# Substitutions in a nanobody against a sporulation protein

The target is a sporulation protein.

Target sequence: MKRALIFVFMLVALAGCNGAKSQSEIEVKPLGNYTAVDQSEAEKAKKHIIQMEEVIEVKAVTLEKDLYLAVKVKHFDRLRLKKIRQNGFRRLEKTFPKKTIHVSTDKKIFMELDKIEKELRKNSITKKELEKRLKKLDEDMKG

Starting nanobody, numbered sequentially along the chain: EVQLVESGGGVVQPGGSLRLSCVASRIIIRILNMAWYRQTPGNQRDWLATILSSGKTFYADSVKGRFTVSRDNAKNTVYLQMNSLRPEDTALYYCRDKRSPYWGQGTLVTVSS

Computed backbone of the complex, before any changes:
Amino acid sequence: MKRALIFVFMLVALAGCNGAKSQSEIEVKPLGNYTAVDQSEAEKAKKHIIQMEEVIEVKAVTLEKDLYLAVKVKHFDRLRLKKIRQNGFRRLEKTFPKKTIHVSTDKKIFMELDKIEKELRKNSITKKELEKRLKKLDEDMKG
Amino acid sequence: EVQLVESGGGVVQPGGSLRLSCVASRIIIRILNMAWYRQTPGNQRDWLATILSSGKTFYADSVKGRFTVSRDNAKNTVYLQMNSLRPEDTALYYCRDKRSPYWGQGTLVTVSS
Repeated sequence: MKRALIFVFMLVALAGCNGAKSQSEIEVKPLGNYTAVDQSEAEKAKKHIIQMEEVIEVKAVTLEKDLYLAVKVKHFDRLRLKKIRQNGFRRLEKTFPKKTIHVSTDKKIFMELDKIEKELRKNSITKKELEKRLKKLDEDMKG
Repeated sequence: EVQLVESGGGVVQPGGSLRLSCVASRIIIRILNMAWYRQTPGNQRDWLATILSSGKTFYADSVKGRFTVSRDNAKNTVYLQMNSLRPEDTALYYCRDKRSPYWGQGTLVTVSS
């Protein structure tokens, strides 16, 4: 009896002390059906691109050595889309010299990357499905 | 035509804190992608932080961990909380809607040892 009560009190104390904020981040991760494809490099790429004054929004997805990125730009900067893509490419090439980098200013590509980002966040896309989606997206970028 | 007004600048000692405000008129701040910048005389504006309409945030390496951008939709305001301020943070601070070409007057922050 006394040993069981002490054990219960210790568990409650640990749960109370377990209000550590770093632990809450870890516990958000276990979602059934999860097939992790690491996007940390895509998030780093977005940081480099969002700092460009012309860029309003950015979407990015990576798989293995490929990095796909699309930007939404200011309306009156539209005539300079090639320069924006070239500047975006140069910034990312510096940071990711071993990646094959694909930069787009196309709205259709931006919307598709947005959908893929959402599916990755919800853990609702497998690596095989991601690969298929990015192959299709790459074909769309080439025209 | 979108008016964003920066405020909350002042003089603080090194290690101090300030909270800057960016108040929107004539537009709902919840739907904007907003960025903070700073500028010292003779230099280009430096990007500091972005908050997207989704709530996603990005920070420059020079301020990450010290500065926090947030949004209060009820007050139609974006904030920049600046902690652990250093003399090199002395600058004129701007907020900007990333869709807009316009810049406000800015708010001056001076960190004096």

All structures, and all verdicts on binding, are computed rather than measured.

## 1. Arg96Trp + Lys98Leu

Arg96Trp + Lys98Leu is predicted to weaken binding, so the starting design remains the parent. Both original CDR3 residues hydrogen-bond to the target backbone, Arg96 at Glu53 and Lys98 at Ile50 and Val55. The variant cannot be placed reliably on the target, plausibly because leucine has no side-chain donor and tryptophan lacks arginine's flexible reach.

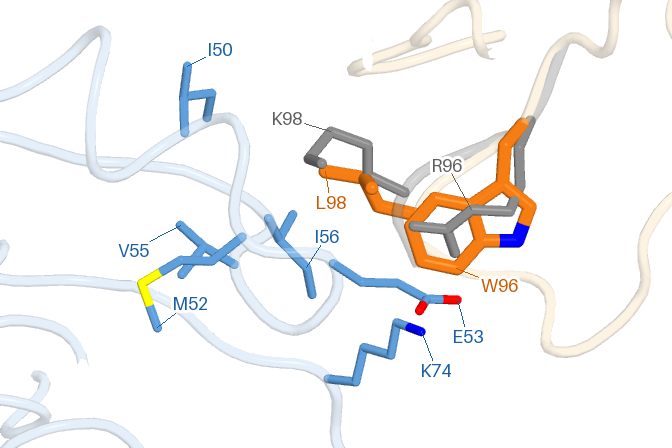
Arg96Trp + Lys98Leu on the parent's pose, with old side chains gray, new ones orange and target residues, including Ile50, Glu53 and Val55, blue. The close-ups each come from a single predicted structure, whose polar contacts are dashed; only those that persist from model to model count as bonds in the text.

## 2. Asn33Gln + Arg96Thr

The modelled grip of Asn33Gln + Arg96Thr is looser than the parent's. Asn33 in CDR1 originally hydrogen-bonds to the backbone of target Ile56. No dependable complex emerges, but glutamine may overshoot that site, and threonine is probably too short to reach target Glu53 as Arg96 does.

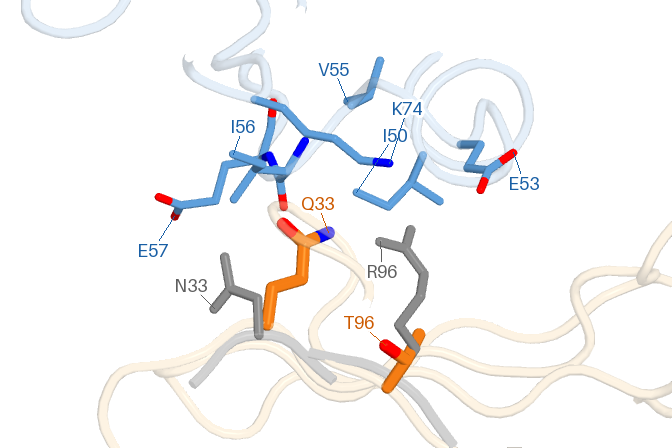
Asn33Gln + Arg96Thr on the parent's pose, near target Glu53 and Ile56.

## 3. Asn33Val + Lys98Gly

Asn33Val + Lys98Gly is expected to leave the nanobody less able to bind. Its binding geometry is uncertain. Neither replacement offers a polar side chain, so the likely cost is the parent's hydrogen bonding to the target backbone at Ile50, Val55 and Ile56.

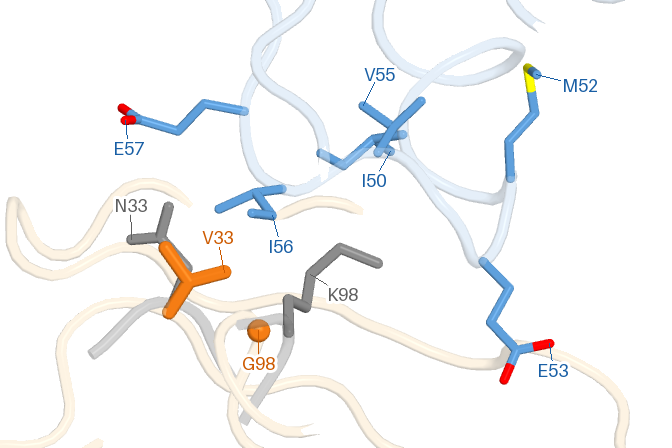
Asn33Val + Lys98Gly on the parent's pose, near target Ile50, Val55 and Ile56.

## 4. Lys98Leu + Ser100Glu

With Lys98Leu + Ser100Glu, the nanobody is predicted to bind less avidly. In the parent, Ser100 makes no persistent contact, whereas Lys98 bonds to the target backbone and rests against target Ile56. Leucine could imitate that packing but not the bonding, although the variant's placement is unresolved and the glutamate may also contribute.

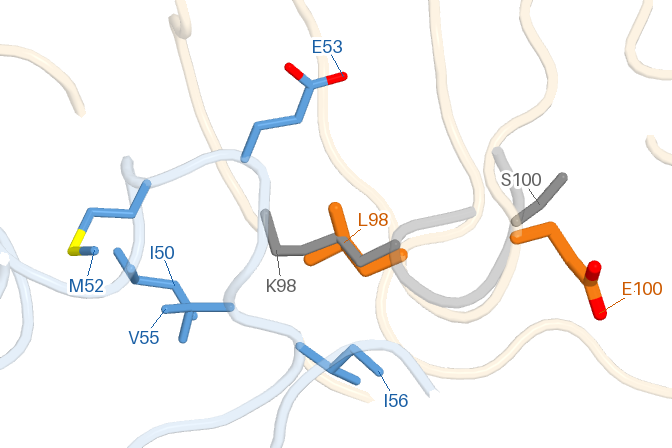
Lys98Leu + Ser100Glu on the parent's pose, near target Ile50, Val55 and Ile56.

## 5. Arg99Thr + Pro101Arg

If Arg99Thr + Pro101Arg is made, computed binding worsens. The parent's Arg99 lies against target Ile56, while its Pro101 has no lasting contact. Shortening the former may remove packing, and replacing the latter may loosen CDR3, but there is no trustworthy model of the complex to support either idea.

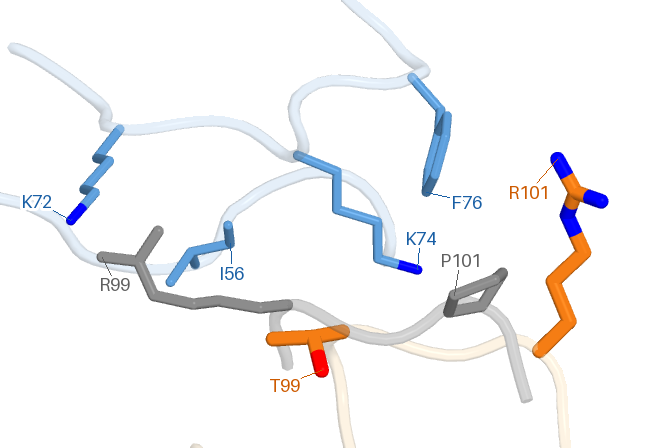
Arg99Thr + Pro101Arg with target Ile56, Lys72, Lys74 and Phe76.

## 6. Leu52Thr + Lys56Ser

The prediction for Leu52Thr + Lys56Ser is much better binding, and this design becomes the parent. In CDR2, Leu52 only grazes target Ile56 and Glu57, whereas Thr52 packs against target Ile50 and Glu57 and hydrogen-bonds to the latter. Threonine's methyl and hydroxyl suit this mixed hydrophobic and acidic patch. Ser56 gives up Lys56's salt bridge to target Glu43 and merely brushes target Glu57 and Lys59.

The nanobody also shifts. Its Ser54 gains backbone and side-chain hydrogen bonds to target Glu57, its Phe58 trades packing with target Lys47 for Val58, and its Lys98 loses packing with target Ile56. The smaller side chains may let CDR2 seat more closely, though neither substitution is tested alone.

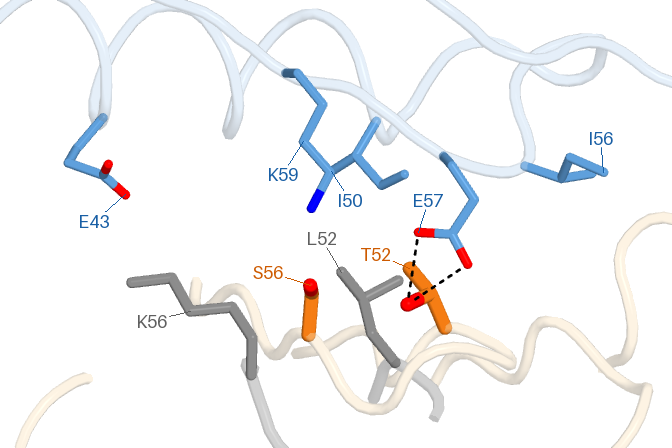
Leu52Thr + Lys56Ser with target Glu43, Ile50, Ile56, Glu57 and Lys59.

## 7. Ile29Val + Asn33Ser

Ile29Val + Asn33Ser has a tighter predicted grip, and both substitutions are carried forward. Binder position 29 makes no steady contact in either form. Ser33 loses asparagine's hydrogen bond to the backbone of target Ile56 but still packs against that residue, now joined by binder Leu32. Slimmer side chains may help CDR1 settle around the isoleucine.

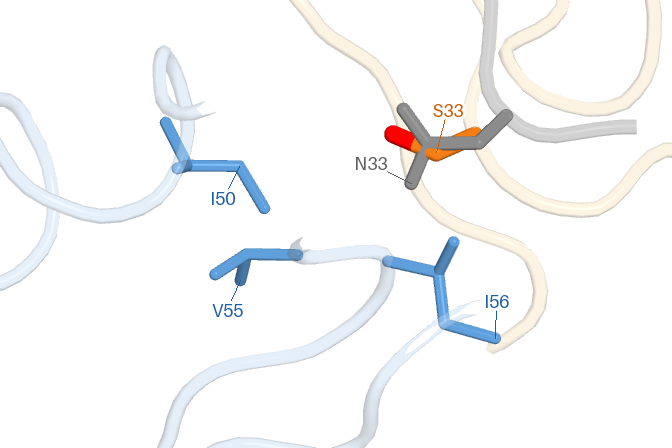
Asn33Ser with target Ile50, Val55 and Ile56.

## 8. Tyr59Asp + Arg96Pro

Tyr59Asp + Arg96Pro is expected to make a poorer binder, and the parent stays. Where Tyr59 only skims target Lys47, Asp59 forms a salt bridge and a backbone hydrogen bond with it. However, binder Lys64 now brings a like charge near Lys47, and Pro96 loses the salt bridge that Arg96 makes with target Glu53 in the current parent. These costs, perhaps with backbone strain from proline, appear to outweigh the gain.

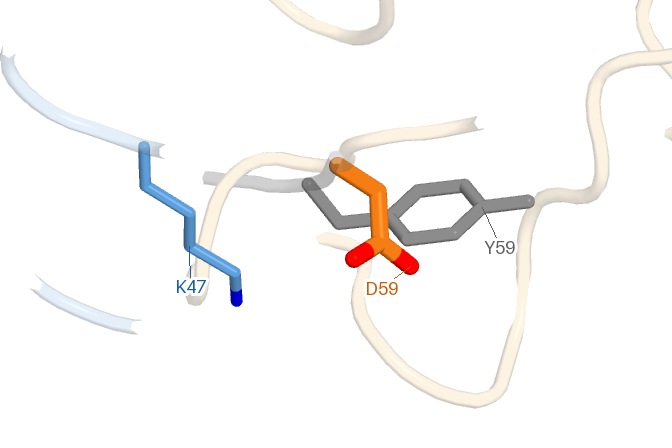
Tyr59Asp with target Lys47.

## 9. Leu32Arg + Arg96Tyr

With Leu32Arg + Arg96Tyr, modelled binding is less avid. Arg32 loses leucine's packing against target Ile56, and Tyr96 replaces the salt bridge to target Glu53 with glancing contacts there and at target Lys74. As the nanobody moves, its Ser33 and Arg99 gain contacts with target Ile56, while its Ser54 loses a backbone hydrogen bond to target Glu57. The gains seem insufficient to compensate.

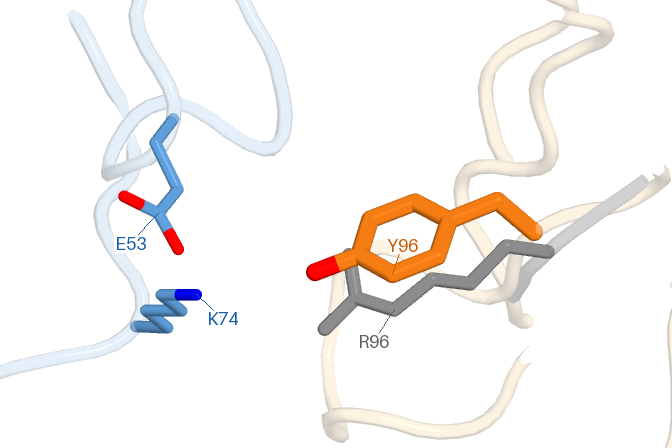
Arg96Tyr near target Glu53 and Lys74, with the parent overlaid on the new pose.

## 10. Leu32His + Lys98Pro

If Leu32His + Lys98Pro is made, the nanobody is predicted to bind far worse. The parent's Lys98 hydrogen-bonds to the target backbone at Ile50, Met52 and Val55, and through its own backbone to target Lys74. Proline cannot donate hydrogen bonds, and histidine may suit target Ile56 less well than Leu32 does. With no reliable binding mode for the variant, these explanations remain inferences.

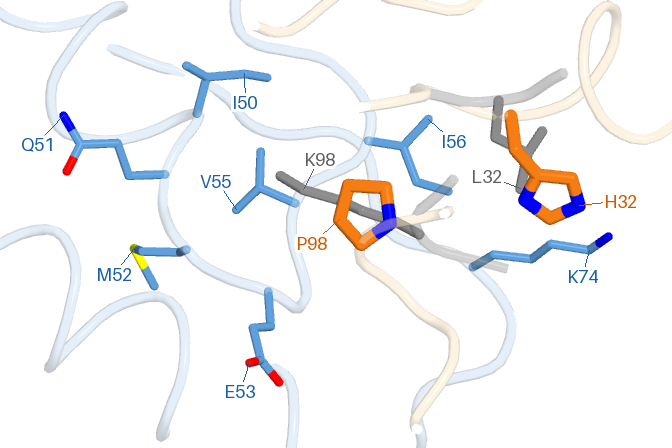
Leu32His + Lys98Pro with target Ile50, Met52, Val55, Ile56 and Lys74.

## 11. Ser53Arg + Phe58Ser

The computed verdict on Ser53Arg + Phe58Ser is much weaker binding. In the parent, Ser53 hydrogen-bonds to target Glu57, and Phe58 covers target Lys46, Ile50 and Val58. The variant finds no convincing position. Removing the ring probably strips away hydrophobic packing, and arginine may be too bulky despite its complementary charge.

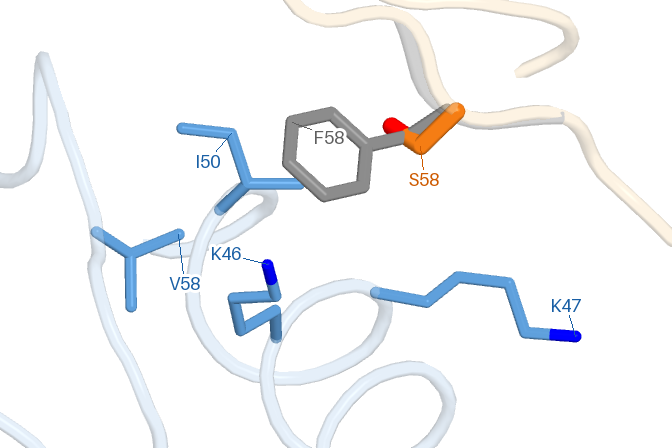
Phe58Ser on the parent's pose, near target Lys46, Lys47, Ile50 and Val58.

## 12. Arg96His + Lys98Asn

The predicted grip of Arg96His + Lys98Asn is far looser. Its contacts cannot be assigned with confidence. Both replacements are polar but shorter and largely uncharged, suggesting that the bridge to target Glu53 and the bonds to the nearby target backbone need reach and positive charge.

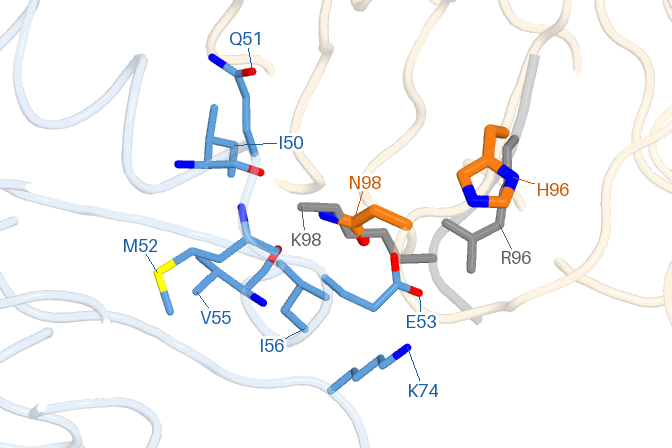
Arg96His + Lys98Asn on the parent's pose, near target Ile50, Met52, Glu53 and Val55.

## 13. Leu32Ile + Thr52Trp

Leu32Ile + Thr52Trp is expected to leave the nanobody much less able to bind. The bound arrangement is unclear, but tryptophan removes the hydroxyl that engages target Glu57 and may crowd the interface. Isoleucine is a milder change, though its branching could disturb Leu32's former fit against target Ile56.

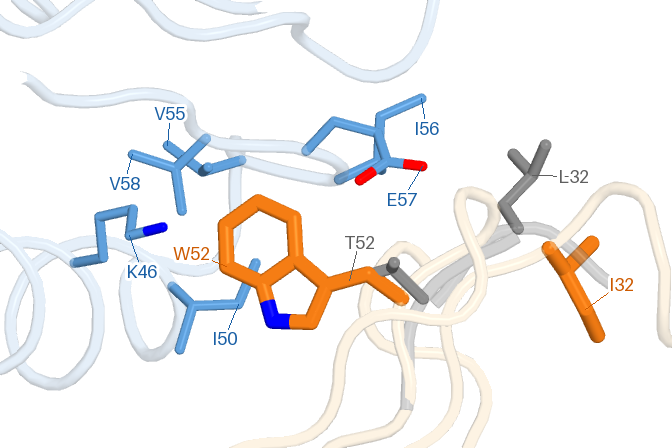
Leu32Ile + Thr52Trp on the parent's pose, near target Ile50, Ile56 and Glu57.

## 14. Ser54Tyr + Tyr59Gln

With Ser54Tyr + Tyr59Gln, predicted binding falls sharply. Tyr54 lies against target Glu57, Lys59 and Phe110 but forfeits serine's backbone and side-chain hydrogen bonds to Glu57. Gln59, like the tyrosine it replaces, only grazes target Lys47. At target Ile56, binder Ser33 gains a hydrogen bond while binder Leu32 loses its packing. Aromatic contact appears a poor exchange for the bonds to the glutamate.

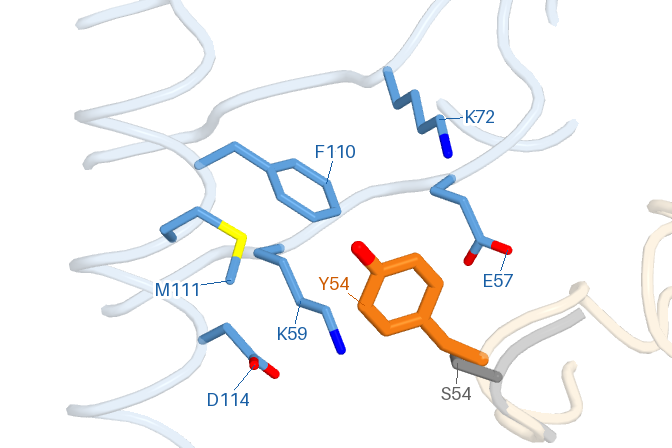
Ser54Tyr near target Glu57, Lys59 and Phe110, with the parent overlaid on the new pose.

## 15. Ser33Thr + Arg99Ser

If Ser33Thr + Arg99Ser is made, computed binding improves, and both substitutions are kept. Thr33 retains serine's packing against target Ile56 and adds a hydrogen bond to its backbone, perhaps because the methyl group orients the hydroxyl. Binder position 99 has no steady contact in either the parent or the variant, but an indirect contribution cannot be excluded.

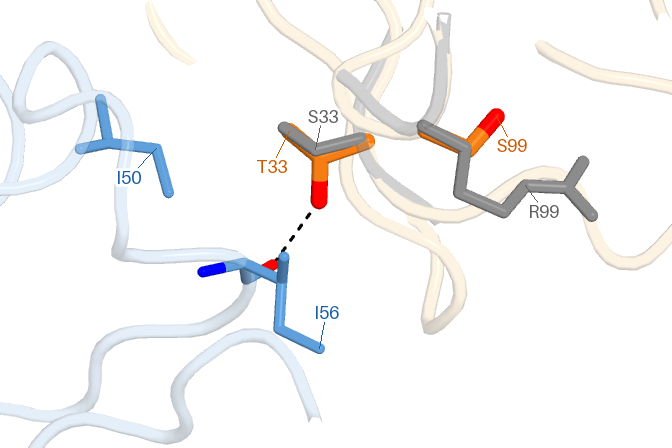
Ser33Thr + Arg99Ser near target Ile50 and Ile56, with the parent overlaid on the new pose.

## The resulting design and the target's preferences

Design 15 is the best overall and is predicted to bind far better than the start. It carries Ile29Val + Asn33Thr + Leu52Thr + Lys56Ser + Arg99Ser.

Final sequence: EVQLVESGGGVVQPGGSLRLSCVASRIIVRILTMAWYRQTPGNQRDWLATITSSGSTFYADSVKGRFTVSRDNAKNTVYLQMNSLRPEDTALYYCRDKSSPYWGQGTLVTVSS

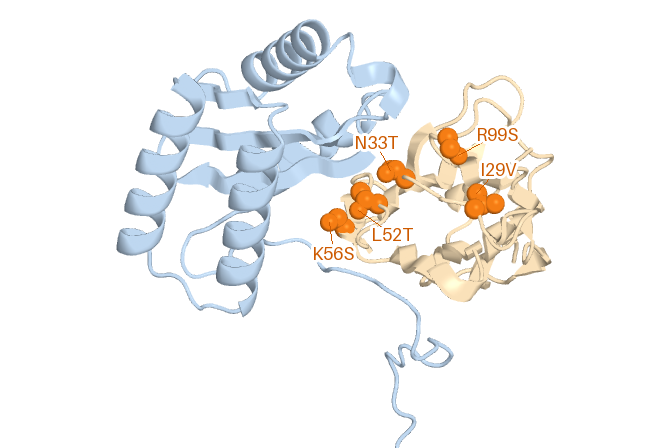
The final complex, with the target pale blue, the binder pale orange and side chains that differ from the start as orange spheres.

The predictions favor small hydroxyl-bearing residues at binder positions 52 to 54, all bonding to target Glu57, and threonine at binder position 33 against target Ile56. They also favor keeping the binder's aromatic Phe58 over target Lys46, Lys47, Ile50 and Val58, and its long, cationic Arg96 and Lys98 for target Glu53 and the nearby backbone.

Untested positions extend the modelled interface. Binder Trp47 and Asp61 meet the target helix at Lys47, while binder Arg19, Gly55, Thr57, Ser70 to Asp72 and Tyr79 engage the target loop between Ser24 and Val28.

Because substitutions come in pairs, individual effects remain inferred. Even so, every design that replaces binder Arg96 or Lys98 fares worse. The predictions likewise disfavor bulky side chains at binder positions 52 to 54 and loss of the ring at position 58.